Client: The target is a bacterial type II toxin-antitoxin system RelE/ParE family toxin: MTLPGTARVEAAPNFLANLEGAHAFFVLQDADTAAARLAKLKSELREMVAILSWSPGSGRPARFMGTKSAQTRLKTAAVEQLAEQAGLPSLREYVIDRHIVLYAHSDNTVVLLAIKHQRQLIYAADTLPNTD

The starting nanobody, numbered sequentially, is: QVQLQESGGGLVQPGGSLRLSCAASGSVSNIYIMGWYRQDPGKGRELVALINSDGDTFYAGSVKGRFTISRDNAKNTVYLEMSSLKPEDTAVYYCNAELWISEFSTAPFWGQGTQVTVSS

Folding the sequences together gives this model.
């Protein structure tokens, strides 16, 4: 039985971009409360990071949305490519209030890949294939 | 950015006691958890005990009730009080600290290790 270990936690560029997108969305909804909402989300994310550094397997196993429209599968493919590029054996989701964080991990490494609101069907990623 | 200095290891008889110390220096305000791991030759490190900045502790089942981890915040030092030592406690004991590196990133740091040998 493997005991809890200490893991390195890293935030991928896509995760940080998604978080900036969440801030922009908060501003569009209500500029007066956006800063407070972002501060609360960041506080919850830091609590998650501390937990994952200890117990990388705390999230639920990630199962991408399954078979949705062809367009949804194309957008999910970009996030799947980010997970493959991380090169880690496990892919999980961590639920924080109204948001879900996608991350990859081993026993000693955690990479935060993406964050979305629970009502979003897919994670946003910039690595979609170029069809030129 | 954090240095960890272990001390207190040595040779002790079965049933004996030792106190390990781990003094942290450098960017100590970024540490949010410290602990002890141990390693047998040819094996991976196993967790022994951990303590966070609030004083909450965790112990491996094999040492629970025999070992106590504690922290002296004024000295930035963590201690492992080991009692009722058994030959199977023989290992190199490593101090570990986990630090905030940036807003959402962390990293572990390790000491060089101190040998504990429990033998007649």
């Amino acid at each position: 039985m493997t005991l809890p270990g200490t893991a390195r936690v890293e935030a991928a560029p896509n995760f940080l971009a998604n978080l900036e997108g969440a801030h922009a969305f908060f501003v569009l909804q209500d500029a007066d409360t956006a800063a407070a909402r972002l501060a609360k989300l960041k506080s919850e994310l830091r609590e998650m990071v501390a937990i994952l550094s200890w117990s990388p397997g705390s999230g639920r196993p990630a199962r991408f949305m399954g078979t949705k429209s062809a367009q949804t599968r194309l957008k999910t493919a970009a996030v799947e490519q980010l997970a493959e590029q991380a090169g880690l054996p496990s892919l999980r989701e961590y639920v924080i209030d109204r948001h879900i964080v996608l991350y990859a991990h081993s026993d000693n490494t955690v990479v935060l890949l993406a964050i979305k609101h629970q009502r979003q069907l897919i994670y946003a990623a910039d690595t979609l294939p170029n069809t030129d | 950015q954090v240095q960890l200095q272990e001390s207190g290891g040595g040779l002790v008889q079965p049933g004996g006691s030792l106190r390990l110390s781990c003094a942290a220096s450098g960017s100590v305000s970024n540490i949010y958890i410290m602990g002890w791991y141990r390693q047998d030759p040819g094996k991976g490190r196993e967790l022994v005990a951990l303590i966070n900045s609030d004083g909450d502790t965790f112990y491996a089942g094999s040492v629970k009730g025999r070992f106590t981890i504690s922290r002296d915040n004024a000295k930035n030092t963590v201690y492992l009080e080991m009692s009722s030592l058994k030959p199977e406690d023989t290992a190199v004991y490593y101090c570990n600290a986990e630090l905030w590196i940036s807003e959402f990133s962390t990293a572990p740091f390790w000491g060089q290790g101190t040998q504990v040998t429990v033998s007649s």

Consultant: Every structure and binding outcome here comes from computation rather than experiment.

Client: Could changing the binder's tyrosine 32 to phenylalanine, asparagine 52 to aspartate and asparagine 96 to serine tighten its hold?

Consultant: Yes, the predicted hold is tighter, making this the running best. In CDR1, Phe32 still rests against target Ala50 but loses the hydrogen bond to Ser53. Framework-adjacent Ser96 gives up a hydrogen bond to target Thr6, and CDR2 position 52 makes no lasting contact either way. Binder Thr106 gains packing against target Val9, but these contacts don't readily explain the improvement.

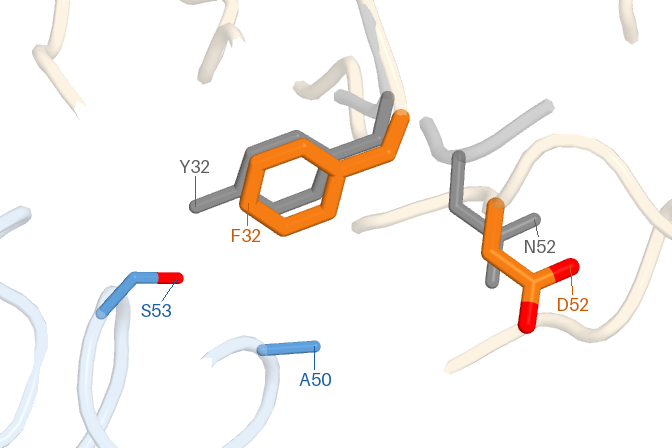
Tyrosine 32 to phenylalanine and asparagine 52 to aspartate, with old side chains gray, new ones orange, and target Ala50 and Ser53 blue. The close-ups each come from a single predicted structure, whose polar contacts are dashed; the discussion ignores those that don't recur across predictions.

Client: Could you help me understand how glutamate 103 to aspartate and threonine 106 to tyrosine affect recognition?

Consultant: Predicted recognition suffers greatly, with no reliable binding arrangement. In CDR3, Glu103 forms a salt bridge with target Lys42, while Thr106 hydrogen-bonds to the backbone of target Val9. Aspartate may be too short, or tyrosine too bulky.

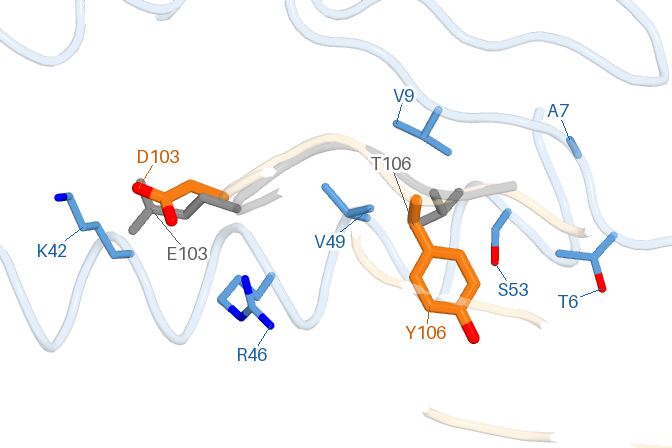
Glutamate 103 to aspartate and threonine 106 to tyrosine, with target Val9, Lys42 and Arg46.

Client: I'm considering ordering threonine 106 to tryptophan with proline 108 to methionine. Better or worse than the running best?

Consultant: Far worse in the prediction, with no convincing placement. Tryptophan may crowd the target strand at Val9, and methionine removes the rigid ring that lies along target Thr6, Ala7 and Arg8.

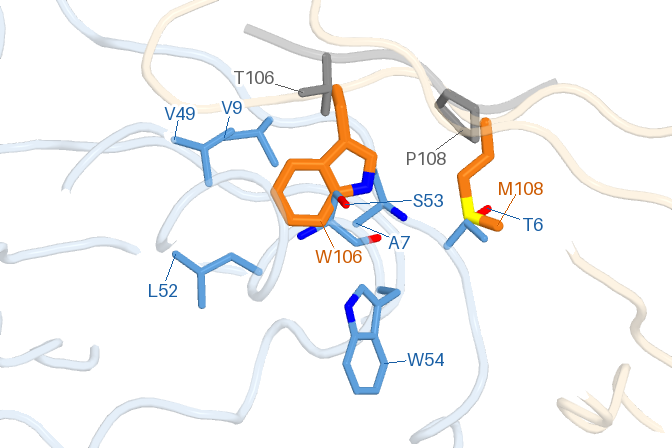
Threonine 106 to tryptophan and proline 108 to methionine, overlaid on the earlier pose near target Thr6, Ala7 and Val9.

Client: How do phenylalanine 32 to isoleucine and glutamate 98 to glutamine alter recognition?

Consultant: Predicted recognition is essentially unchanged, so the running best stays. Ile32 keeps the contact with target Ala50. In CDR3, Gln98 adds hydrogen bonds to target Thr6 and the backbone of Ala7 and Ser53. Binder Thr106 and Pro108 lose some packing, perhaps offsetting that.

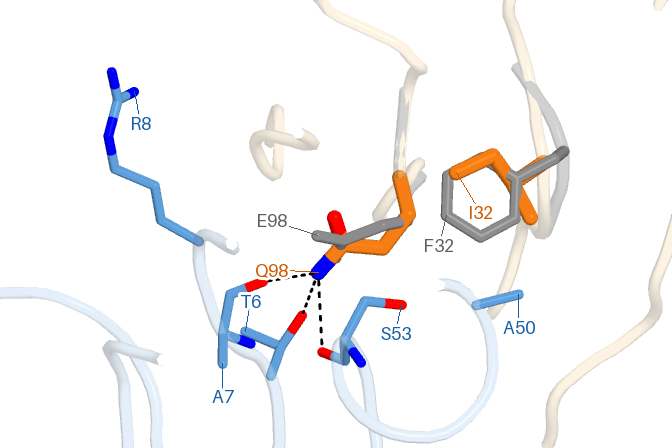
Phenylalanine 32 to isoleucine and glutamate 98 to glutamine, with target Thr6, Ala7, Ala50 and Ser53.

Client: Could serine 105 to leucine and threonine 106 to serine give a tighter hold?

Consultant: No, the modelled hold is much looser, and the placement uncertain. Ser105 only grazes target Val9, Glu10 and Ala11, where leucine may fit poorly. Ser106 retains a hydroxyl but lacks the methyl that probably helps threonine pack.

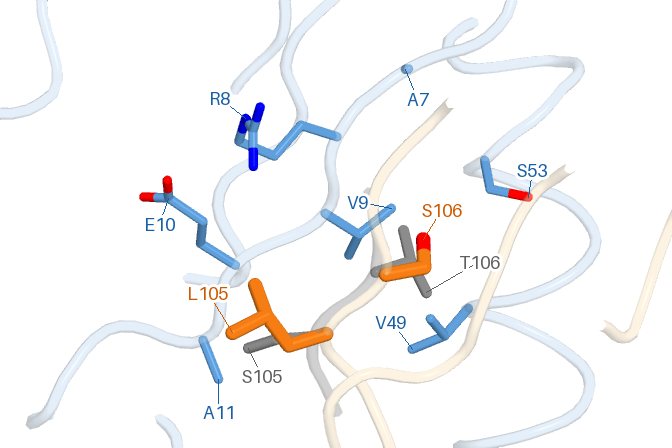
Serine 105 to leucine and threonine 106 to serine, overlaid on the earlier pose beside target Val9, Glu10 and Ala11.

Client: I wonder what isoleucine 33 to methionine and glutamate 98 to glutamine do to recognition.

Consultant: Predicted recognition improves, and this mutant becomes the running best. Ile33 only brushes target Trp54, whereas the longer Met33 packs against it. Gln98 makes the same hydrogen bonds as in its earlier mutant, plausibly because an amide can donate to backbone carbonyls and a carboxylate cannot. Binder Phe58 also gains contact with target Trp54, and binder Trp110 with target Leu3. Neither replacement is tested alone.

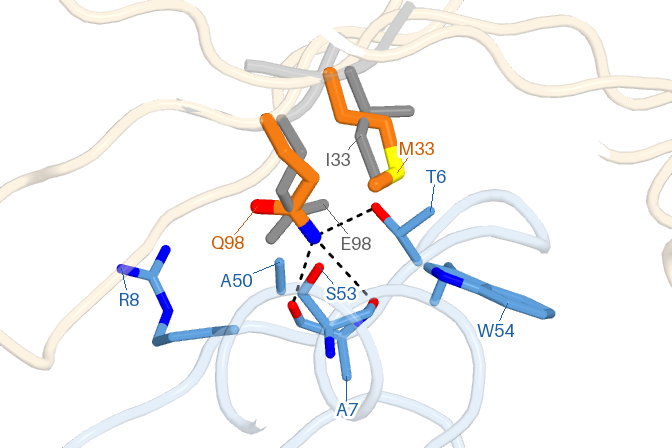
Isoleucine 33 to methionine and glutamate 98 to glutamine, with target Thr6, Ala7, Ser53 and Trp54.

Client: Should I order glutamine 98 to tyrosine with tryptophan 100 to glutamate?

Consultant: Predicted binding drops. Tyr98 still touches target Ser53 but loses glutamine's hydrogen bonds. Trp100 lies against target Arg46 and Val49, whereas Glu100 finds no stable partner, despite arginine's opposite charge. Binder Thr106 also loses part of its grip on target Val9.

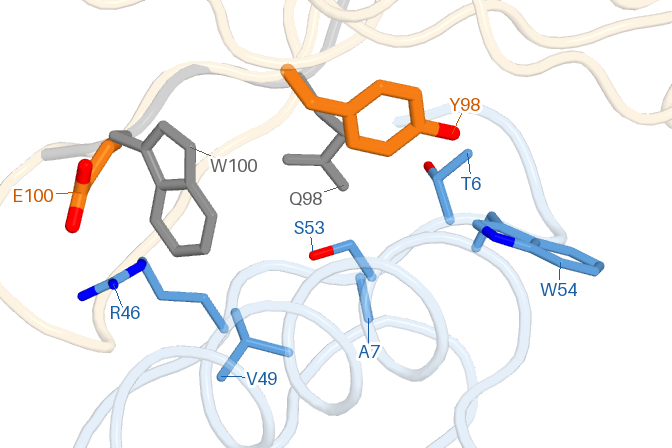
Glutamine 98 to tyrosine and tryptophan 100 to glutamate, with target Arg46, Val49 and Ser53.

Client: How do phenylalanine 104 to leucine and threonine 106 to glutamate change recognition?

Consultant: Predicted recognition worsens sharply, leaving no dependable pose. Phe104 nestles among the target's helical residues Phe15, Leu19, Lys42, Leu45 and Arg46. Leucine may underfill that pocket, while Glu106 would bring charge against target Val9.

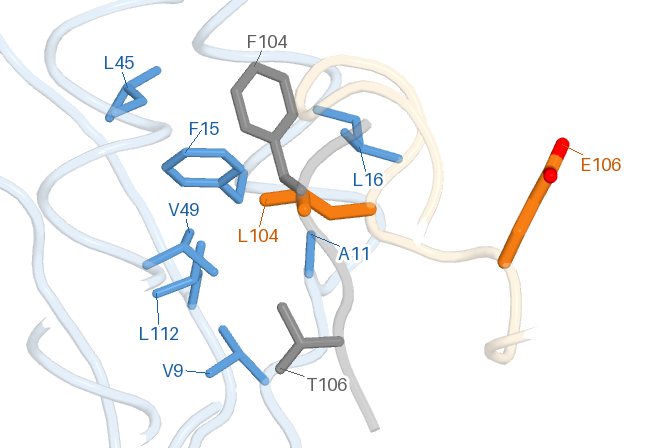
Phenylalanine 104 to leucine and threonine 106 to glutamate, with target Val9, Phe15 and Leu45.

Client: Could phenylalanine 32 to valine and phenylalanine 104 to alanine tighten the hold?

Consultant: No, the expected hold is far looser, without a credible placement. Valine shortens the side chain facing target Ala50, but I suspect alanine more, since it would leave the pocket by target Phe15 nearly empty.

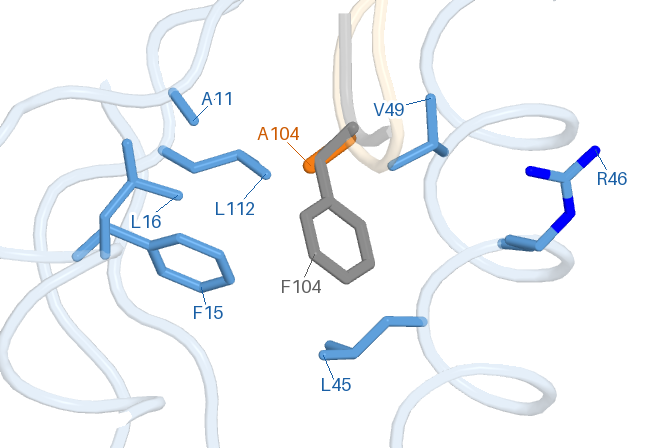
Phenylalanine 104 to alanine, with target Phe15, Leu45 and Arg46.

Client: Help me understand the effect of serine 96 to asparagine, serine 102 to threonine and serine 105 to threonine.

Consultant: Predicted recognition looks about the same, so none is kept. Asn96 just reaches target Thr6, Thr102 loses a faint contact with target Arg46, and Thr105 settles against target Glu10. Binder Gln98 loses its packing on target Ser53. These peripheral positions seem to tolerate modest changes.

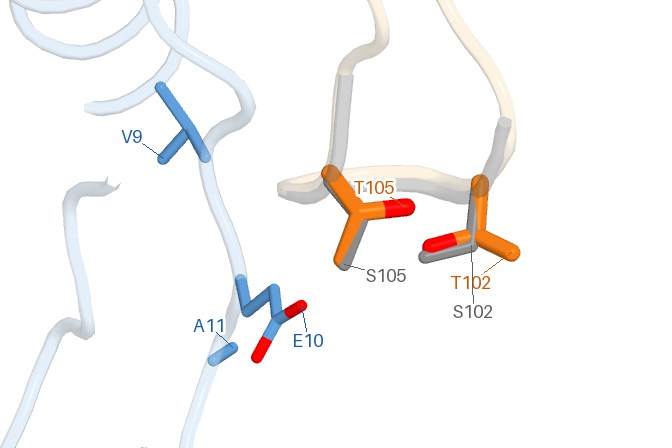
Serine 102 to threonine and serine 105 to threonine, with target Val9, Glu10 and Ala11.

Client: Would a mutant with phenylalanine 58 to leucine, serine 102 to isoleucine and glutamate 103 to glutamine bind better or worse?

Consultant: Much worse by prediction, with no trustworthy arrangement. Neutral Gln103 cannot form the salt bridge to target Lys42, a plausible cause, though the replacements facing target Trp54 and Arg46 may contribute.

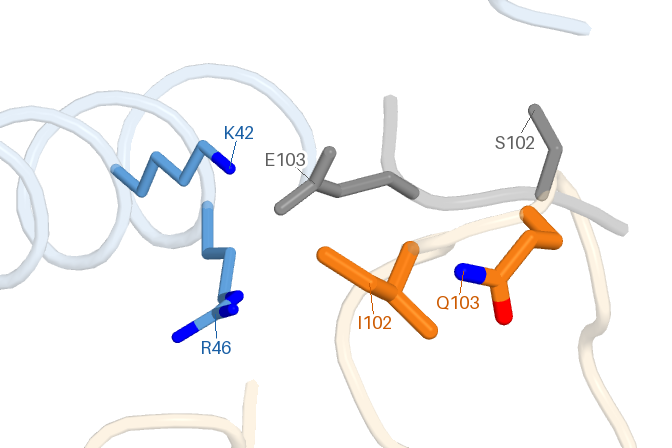
Serine 102 to isoleucine and glutamate 103 to glutamine, with target Lys42 and Arg46.

Client: How is recognition altered by phenylalanine 32 to leucine, serine 102 to proline and phenylalanine 104 to aspartate?

Consultant: Modelled recognition deteriorates badly, and no clear pose emerges. Asp104 would put a charge in a largely hydrophobic pocket, Pro102 could distort CDR3, and Leu32 may reach target Ala50 less well.

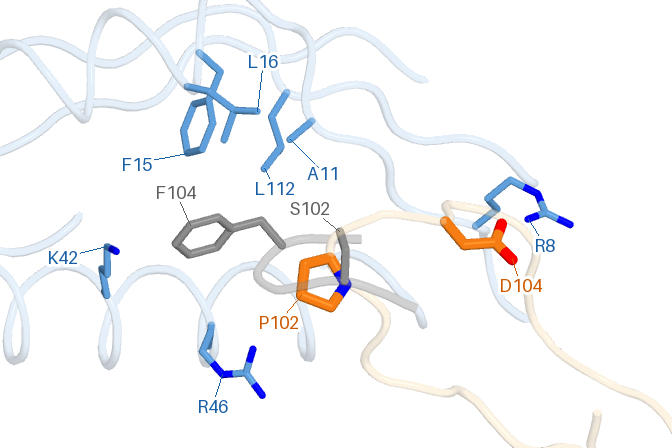
Serine 102 to proline and phenylalanine 104 to aspartate, overlaid on the earlier pose near target Phe15, Lys42 and Arg46.

Client: Could phenylalanine 104 to methionine, serine 105 to aspartate and proline 108 to threonine strengthen the hold?

Consultant: No, the predicted hold is much weaker. Met104 keeps target Lys42, Leu45 and Arg46 but misses Phe15 and Leu19. Thr108 retains only target Thr6, and binder Met33 loses target Trp54. Asp105 gains a hydrogen bond to target Ala11's backbone, but sits against the like-charged Glu10.

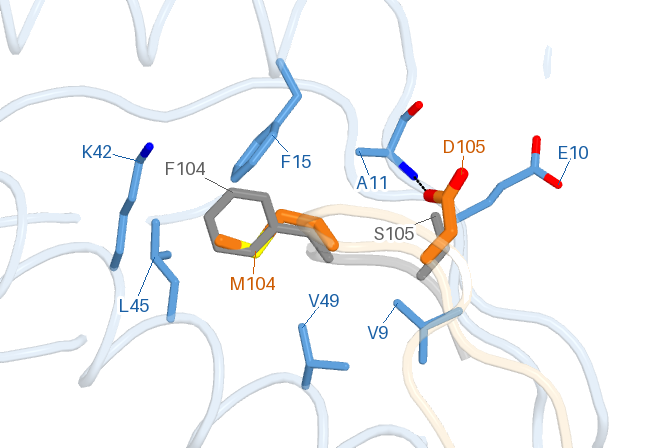
Phenylalanine 104 to methionine and serine 105 to aspartate, with target Glu10, Ala11, Phe15 and Leu45.

Client: I wonder how tryptophan 100 to tyrosine and proline 108 to alanine affect recognition.

Consultant: Predicted recognition suffers heavily. Tyr100 preserves packing against target Arg46 and Val49 and adds a hydrogen bond to Arg46's backbone. Ala108, however, only skims target Thr6, and binder Gln98 loses its bond to target Ala7. That suggests proline matters, although tyrosine could share the blame.

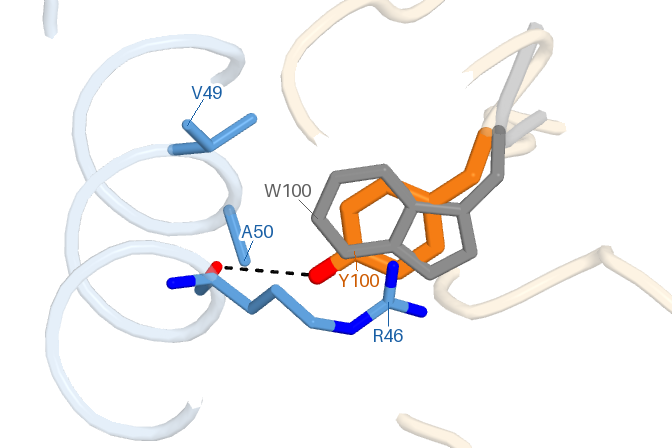
Tryptophan 100 to tyrosine, with target Arg46, Val49 and Ala50.

Client: Is phenylalanine 58 to valine with serine 102 to threonine worth ordering over the running best?

Consultant: Predicted binding improves, so both replacements carry forward. In CDR2, the smaller Val58 still packs against target Trp54. Thr102, like serine, only grazes target Arg46, and binder Trp110 loses target Leu3. The contacts leave the gain unexplained.

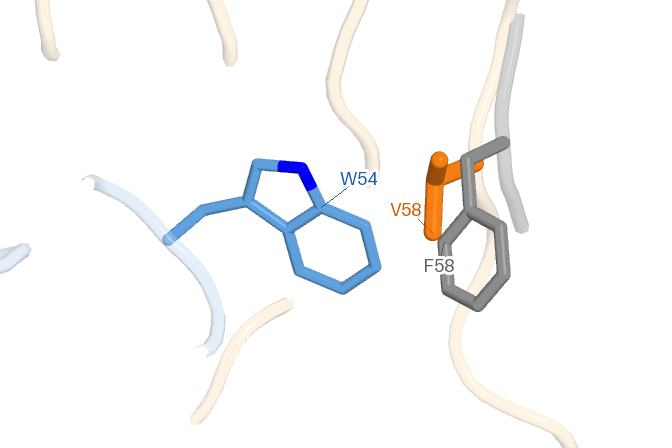
Phenylalanine 58 to valine, with target Trp54.

Client: How do phenylalanine 32 to leucine and threonine 106 to isoleucine alter recognition?

Consultant: Predicted recognition worsens. Leu32 hardly reaches target Ala50. Ile106 keeps the backbone pairing with target Val9 but loses the side-chain hydrogen bond, packing instead against Val49, Ala50 and Ser53. Threonine's combination of hydroxyl and methyl may suit this site better.

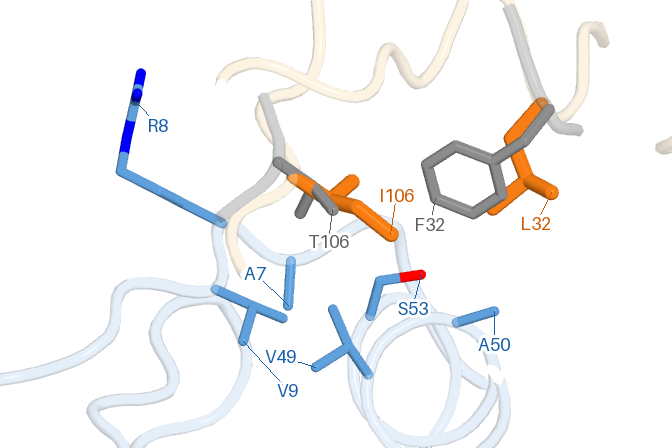
Phenylalanine 32 to leucine and threonine 106 to isoleucine, with target Val9, Val49, Ala50 and Ser53.

Client: Could valine 58 to threonine, glutamate 103 to aspartate and phenylalanine 104 to methionine give a tighter hold?

Consultant: No, the computed hold is far looser, with no settled placement. Thr58 adds polarity beside target Trp54, Asp103 shortens the reach to target Lys42, and Met104 removes the pocket's aromatic ring. Any could contribute.

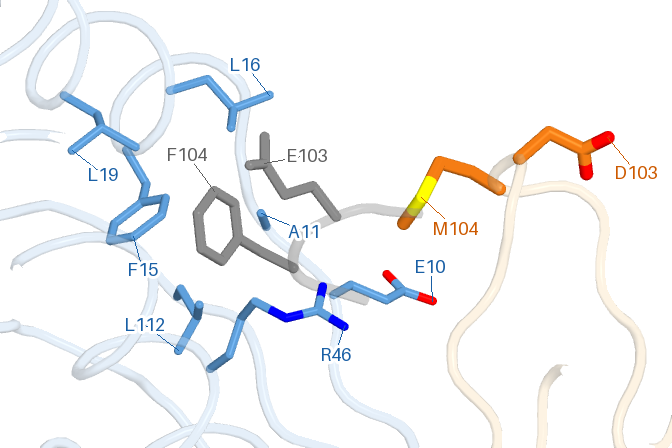
Glutamate 103 to aspartate and phenylalanine 104 to methionine, overlaid on the earlier pose near target Phe15, Leu19 and Arg46.

Client: Which design is best overall?

Consultant: The one carrying Phe32, Met33, Asp52, Val58, Ser96, Gln98 and Thr102. It is predicted to bind far better than the start, with a confidently modelled interface: QVQLQESGGGLVQPGGSLRLSCAASGSVSNIFMMGWYRQDPGKGRELVALIDSDGDTVYAGSVKGRFTISRDNAKNTVYLEMSSLKPEDTAVYYCSAQLWITEFSTAPFWGQGTQVTVSS

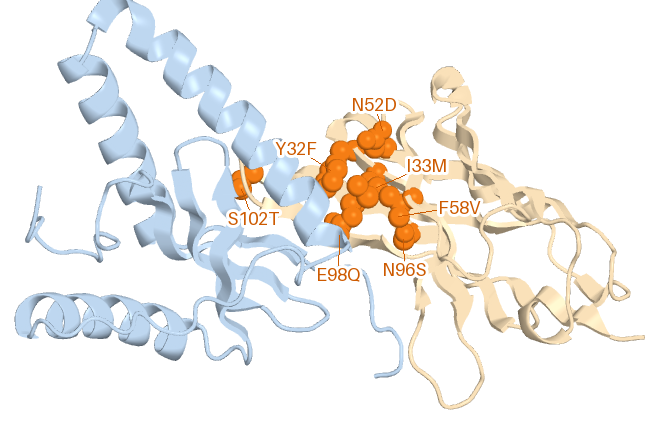
The final complex, with the target pale blue, the binder pale orange and changed side chains as orange spheres.

Client: What does this target want from a binder?

Consultant: The predictions favor a CDR3 with aromatic Phe104 in the pocket by target Phe15 and Leu45, long acidic Glu103 at target Lys42, and broad Trp100 over target Arg46 and Val49. Along the target's early loop and strand, they favor Gln98's amide at Thr6 and Ala7, Thr106's hydroxyl and methyl at Val9, and Pro108's ring at Arg8. Nonpolar binder residues Met33, Leu47, Leu50 and Val58 surround target Trp54, while Phe32 covers target Ala50.

They disfavor smaller or charged residues at binder position 104, shortening or neutralising Glu103, and replacing Trp100, Thr106 or Pro108. Every mutant combines replacements, so these individual preferences remain inferences.